The target was dihydroneopterin aldolase from Azospirillaceae.

Target sequence: MNDQNLRILIKQVAVDLPLGVPPAATPCLFSLTLETDITGPFLGDTDDLHITIDYSRIVRHILQVLPGQGPFADAATVAEAVLVYVTAFDERITGQHLWMQAGHLELERNWRRGT

Starting nanobody, numbered sequentially along the chain: QVQLQESGGGLVMTGGSLRLSCAVSGRLSSDSPMAWFRQAPGKEREFVSGMIRGDMIEYSADSVKDRFTISRDKTKNTVYLQMNSLKPEDTAVYYCAAAATPTDYLKVYPELYDYWGQGTQVTVSS

Folding the sequences together gives this model.
Amino acid sequence: MNDQNLRILIKQVAVDLPLGVPPAATPCLFSLTLETDITGPFLGDTDDLHITIDYSRIVRHILQVLPGQGPFADAATVAEAVLVYVTAFDERITGQHLWMQAGHLELERNWRRGT
Amino acid sequence: QVQLQESGGGLVMTGGSLRLSCAVSGRLSSDSPMAWFRQAPGKEREFVSGMIRGDMIEYSADSVKDRFTISRDKTKNTVYLQMNSLKPEDTAVYYCAAAATPTDYLKVYPELYDYWGQGTQVTVSS
């Protein structure tokens, strides 16, 4: 099988989140860019797709899990929650750029794996 | 019966741009995986860019990630590859591919795709 380093873009995931003090349902929009290193030997599952990652779980987490982790004090707290989740999701993720909009506020976060 | 037809290839100078089109005819789910592959002379067919879950998730080979963008127009049943900042090493036959079954897994190997176009030549000169 060919080794492949991939950049993955997850585009414009929309969800209402409870933000602020007092919490209010706030429209939020997320886009993620992931850098991956899918080049190493695979010692786990023998599925033909074992070199790939189910990034739809990230989308489902934002849509279905993240709202229940609130209320969130501010947009930065939401961004940190997403970064922590994605960083732990798969060790082959070597970099992450998060773009987020919460109401009228925009923010960006970057993370890269140290070594 | 699904048929894929690429177009938009040609000769372009280094630093130029091209937009490839892949017309899809027949019955294919709008959520079916779609991808572009390329094959340079003497090399194996390699993955370029793909999408799953319609166009919500895009993924690209590292070598093209800042230069090429996959997209689709569901109303025209057409998939595109926008190619910017072209280099001589991008010279290849470009193929459109589709898989019959929707999936949440990224598909980067040619054997994972069920339907193929005949290819369009892209030549990038110095």
């Amino acid at each position: 099988m060919n080794d492949q380093n991939l950049r993955i873009l997850i585009k414009q995931v929309a969800v209402d989140l409870p933000l602020g003090v007092p919490p209010a349902a706030t429209p939020c929009l997320f886009s993620l860019t992931l850098e991956t290193d899918i080049t190493g030997p695979f010692l786990g599952d023998t599925d033909d797709l074992h070199i790939t990652i189910d990034y739809s779980r990230i989308v489902r987490h934002i849509l279905q899990v993240l709202p229940g982790q609130g209320p969130f004090a501010d947009a930065a707290t939401v961004a940190e929650a997403v970064l922590v989740y994605v960083t732990a999701f798969d060790e082959r993720i070597t970099g992450q750029h998060l773009w987020m909009q919460a109401g009228h506020l925009e923010l960006e976060r970057n993370w890269r794996r140290g070594t | 019966q699904v048929q894929l037809q690429e177009s938009g290839g040609g000769l372009v100078m280094t630093g130029g741009s091209l937009r490839l089109s892949c017309a899809v005819s027949g019955r294919l789910s709008s959520d079916s995986p779609m991808a572009w592959f390329r094959q340079a002379p003497g090399k194996e067919r390699e993955f370029v860019s793909g999408m799953i879950r319609g166009d919500m998730i895009e993924y690209s080979a590292d070598s093209v990630k800042d230069r090429f963008t996959i997209s689709r127009d569901k109303t025209k049943n057409t998939v595109y590859l926008q190619m910017n900042s072209l280099k001589p090493e991008d010279t290849a036959v470009y193929y459109c591919a589709a898989a019959a079954t929707p999936t949440d897994y990224l598909k980067v190997y040619p054997e994972l795709y069920d339907y193929w176009g005949q290819g369009t030549q892209v030549t990038v000169s110095s």

Every structure and outcome here is a computational prediction, and none comes from an experiment.

The first trial combined R53T and Y59P in CDR2 with Y109D in CDR3, and computed binding went down sharply. The original side chains had rested against target S56, I8 and N2, respectively, but the variant could not be placed reliably. Proline may have disturbed the backbone, though no substitution was tested alone. The starting design remained the template, the best so far.

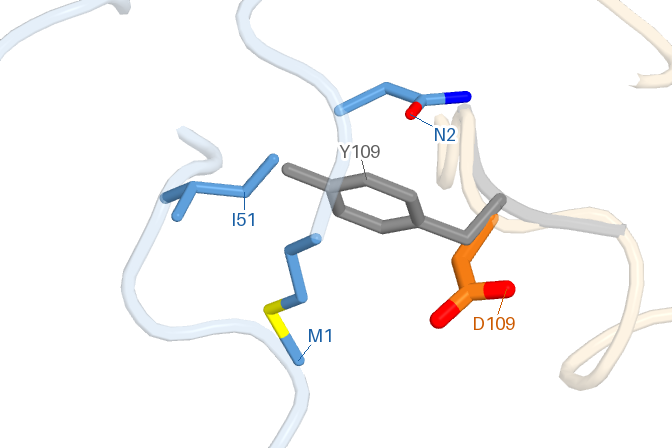
Y109D overlaid on the earlier pose near target M1, N2 and I51, with the old side chain gray, the new one orange and target residues blue. The close-ups each come from a single predicted structure, whose polar contacts are dashed; some don't hold up in repeat predictions, and the text doesn't count them.

With R53P and Y59Q, predicted binding was greatly reduced, and again the model found no convincing pose. Losing the binder's aromatic ring against target I8 could have mattered, as could the new proline.

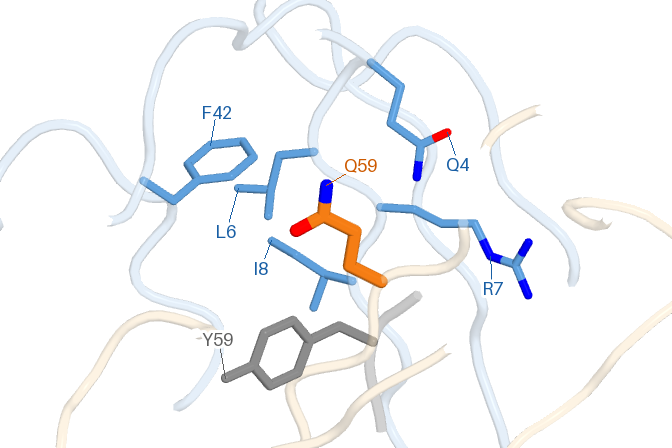
Y59Q with target L6, R7 and I8.

The next trial, R53E, M56W and D104R, was expected to give a weaker binder. In CDR3, D104 had formed a hydrogen bond with target S56 and a salt bridge with target R60, which an arginine might repel. The binder's M56 had touched target V59. Without a trustworthy pose, the cause stayed uncertain.

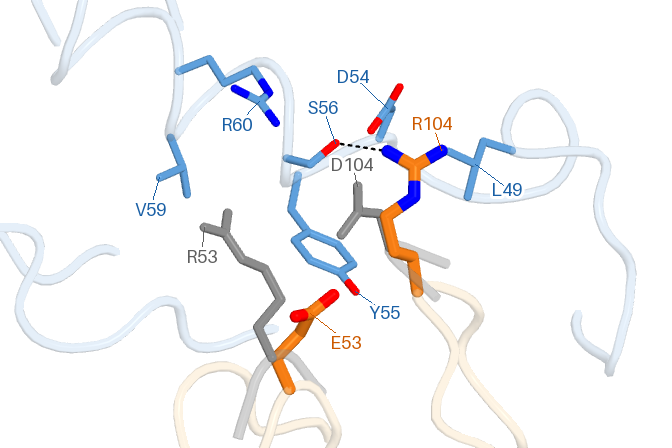
D104R and R53E near target D54, S56 and R60.

Y109L alone left predicted binding essentially unchanged. The tyrosine had lain against target N2, while leucine settled on target L43 and G44, apparently an even trade. The template was kept.

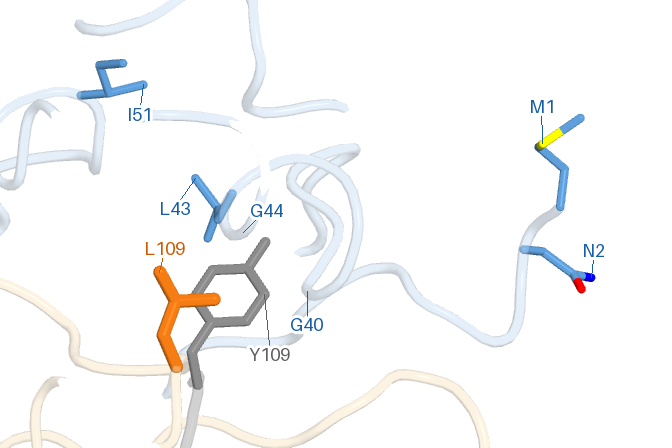
Y109L with target N2, L43 and G44.

E111R, in CDR3, was expected to help. The glutamate had no lasting partner, whereas arginine leaned on target D47 and hydrogen-bonded to its backbone. A positive charge plausibly suited this aspartate-rich stretch better than a negative one. This variant became the template.

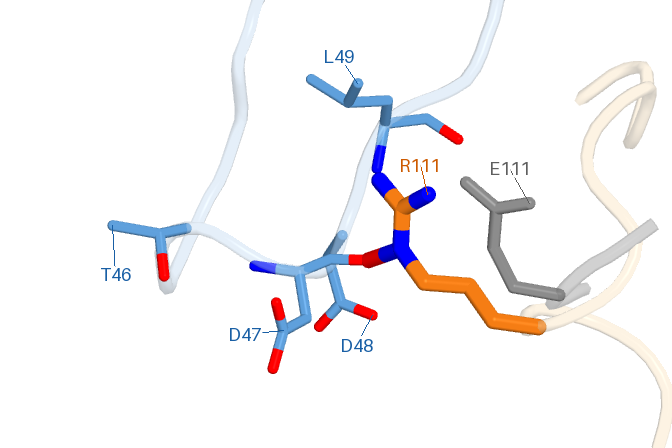
E111R beside target T46, D47 and D48.

Computed binding went up again with I52Q, Y105R and L112H, and all three were carried forward. In CDR2, Q52 hydrogen-bonded to target Y55, which isoleucine had only pressed against. In CDR3, position 105 left target H50 and T52 for D47 and L49, bonding to the D47 backbone, while position 112 lost its hold on target H50. The new polar contacts may have helped, but the whole pose shifted and credit could not be divided.

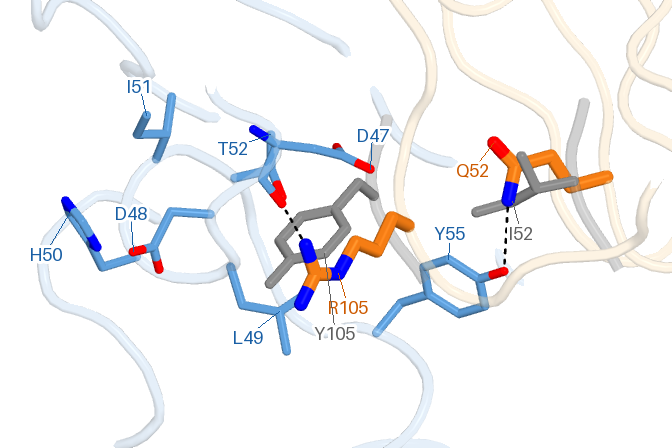
Y105R and I52Q with target D47, L49, H50 and Y55.

Q52V, I57G and R111H together were expected to make a much weaker binder. No dependable pose emerged. The substitutions removed the glutamine that bonded to target Y55, the CDR2 isoleucine that covered target I10 and Y55, and the arginine that by then formed a salt bridge with target D45. Any of these losses could have contributed.

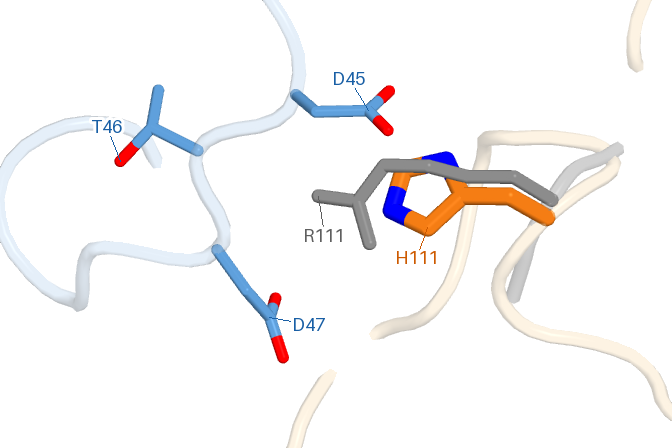
R111H overlaid on the earlier pose near target D45, T46 and D47.

R53D made little difference to computed binding and was not adopted. The arginine had only grazed target Y55. Aspartate hydrogen-bonded to it, but the binder's R111 lost its salt bridge with target D45, perhaps cancelling the gain.

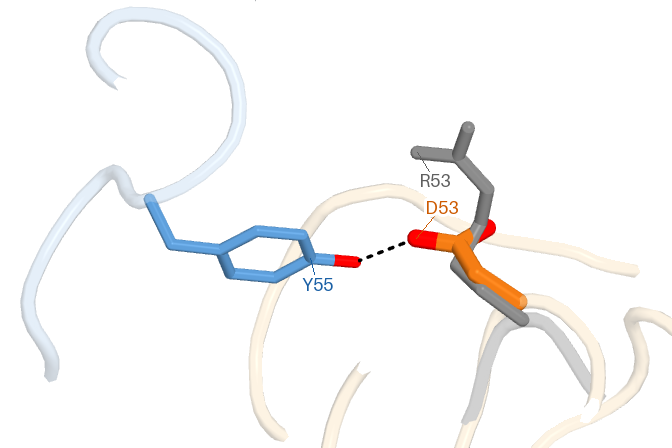
R53D beside target Y55.

Predicted binding also held steady with Y59W. Tryptophan kept the contact with target I8 and reached L6, while the binder's T103 lost a backbone hydrogen bond to target Y55. A larger ring seemed tolerable without being an advantage, so tyrosine stayed.

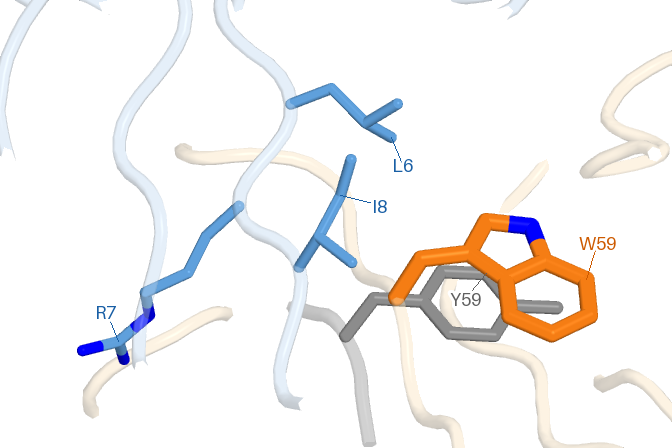
Y59W against target L6, R7 and I8.

Pairing Q52A with K107D in CDR3 was expected to hurt. Alanine could not hydrogen-bond to target Y55 and scarcely reached it. K107 had just brushed target D47, and the aspartate made no lasting contact. Either the missing bond or a negative charge near an acidic patch could have explained the decline.

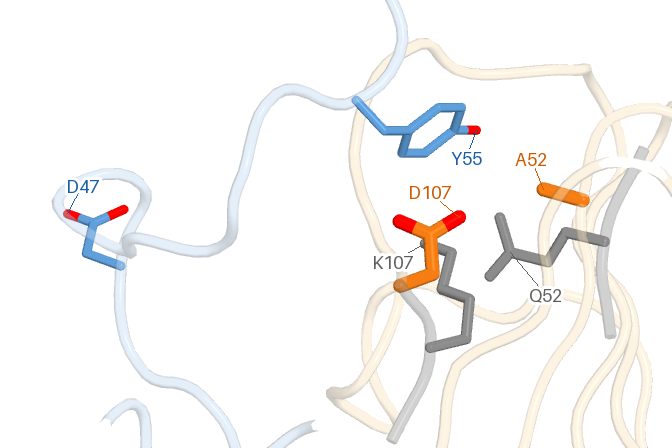
Q52A and K107D with target Y55 and D47.

With D55G in CDR2 and K107L, predicted binding was improved, and this variant became the template. The contacts did not explain why. Position 55 went from a backbone hydrogen bond with target K11 to a glancing touch, and the binder's L107 had no regular partner.

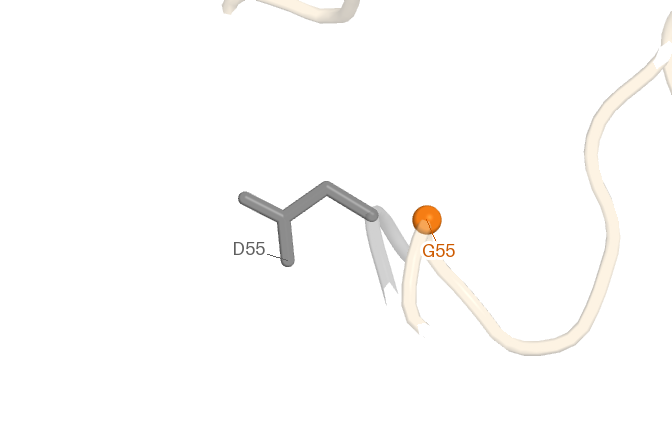
D55G, with no target residue close enough to be drawn.

Computed binding went down with I57V and Y59W. The shorter valine still met target Y55 but no longer reached I10, while tryptophan stayed on target I8. Since Y59W had been neutral in an earlier template, suspicion fell on the valine and its lost hydrophobic contact.

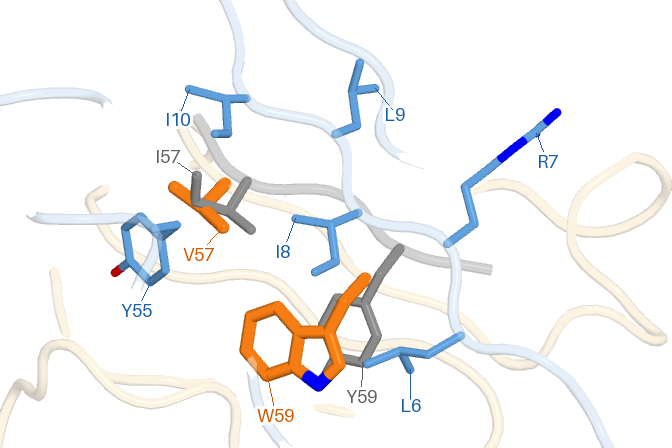
I57V and Y59W near target I8, I10 and Y55.

Y59H with D104L was expected to hurt badly. Histidine still lay on target I8, but leucine gave up the aspartate's hydrogen bond and packing with target S56, making a backbone bond to target Y55 instead. The binder's Q52 also lost its bond to that tyrosine. Disrupted polar contacts on this helix were a plausible cause, though the histidine could not be excluded.

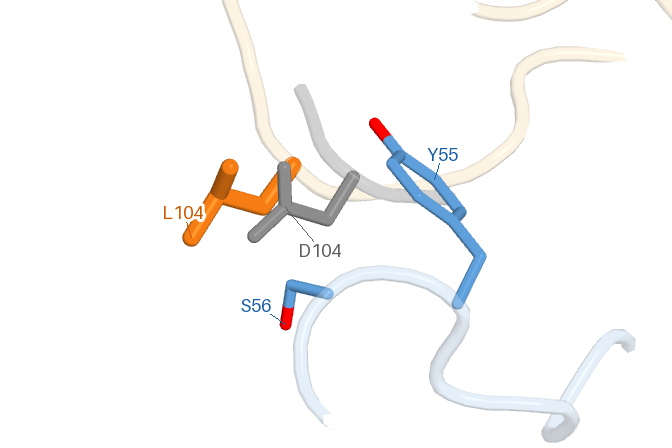
D104L beside target Y55 and S56.

Restoring the aspartate with G55D left predicted binding about where it was, and the template kept its glycine. Both residues only skimmed target K11. This suggested that the earlier gain owed more to K107L than to D55G.

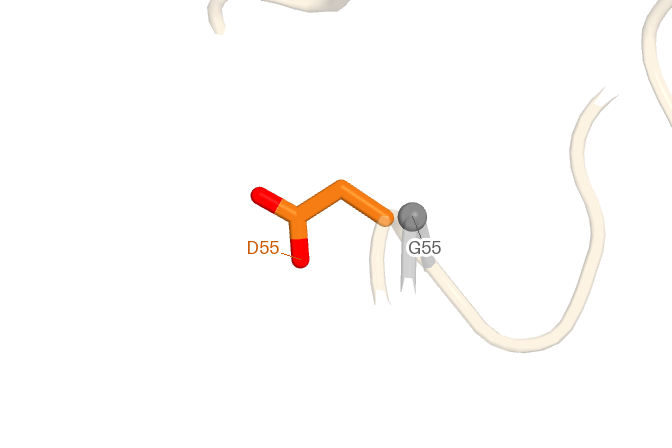
G55D, with no target residue within drawing range.

When G55D came with R105G and L106P, computed binding fell steeply. Glycine lost the arginine's packing on target L49. Proline kept the leucine's contacts with target I8, T52 and Y55 and added L6, yet the binder's T103 lost its backbone bond to target Y55. As G55D alone had been neutral, the CDR3 pair was the likelier cause, perhaps by altering the loop's shape and flexibility.

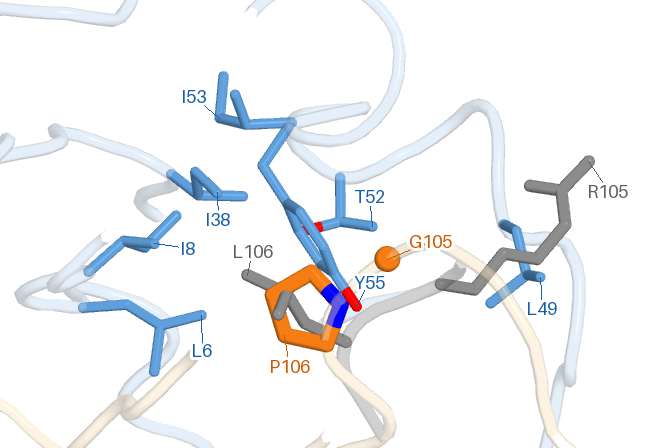
L106P and R105G among target I8, L49, T52 and Y55.

The combination of Y59M, D104S and R105A was expected to be a weaker binder. Methionine left target I8, serine lost the hydrogen bond to target S56, and alanine no longer reached target L49. Each made only faint contacts, so the loss may have been shared.

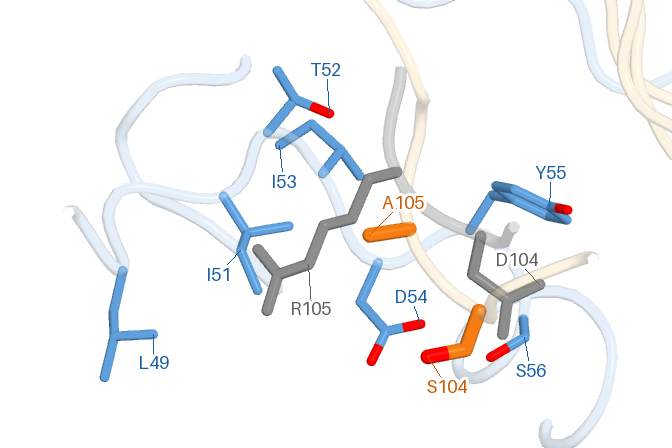
R105A and D104S near target L49, D54, Y55 and S56.

The best design overall was therefore the template carrying I52Q, D55G, Y105R, K107L, E111R and L112H. It was expected to be a much stronger binder than the starting nanobody, with moderate confidence in the modelled interface.

Final sequence: QVQLQESGGGLVMTGGSLRLSCAVSGRLSSDSPMAWFRQAPGKEREFVSGMQRGGMIEYSADSVKDRFTISRDKTKNTVYLQMNSLKPEDTAVYYCAAAATPTDRLLVYPRHYDYWGQGTQVTVSS

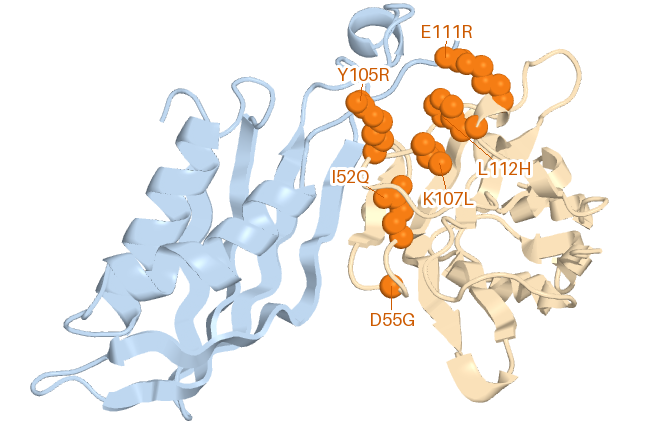
The final complex, with the target pale blue, the binder pale orange and side chains that differ from the start as orange spheres.

So what did this target want? The predictions favored a binder running alongside its N-terminal strand, with binder M56, E58, S60 and D62 making backbone hydrogen bonds to target K11, L9, R7 and N5. Salt bridges joined binder E58, K65 and D66 to target K11, E35 and R7. These contacts were present from the start and went largely untested.

Target L6, I8 and I10 were covered by hydrophobic side chains: binder F47, V108, Y59, L106 and I57. The predictions favored a large aromatic at binder position 59 and the full reach of isoleucine at 57. On the helix, they favored hydrogen-bonding partners, binder Q52 for target Y55 and binder D104 for target S56. Near the target's acidic stretch and L49, the best design carried arginines at 105 and 111. Only the one at 111 was shown to improve predicted binding by itself, although it held no steady contact in the final model. Leucine at 107 also appeared useful, for reasons the contacts did not reveal.

The changes to avoid, all judged from combined substitutions, were prolines at binder positions 53, 59 and 106, smaller side chains at 52, 57 and 105, and replacement of D104.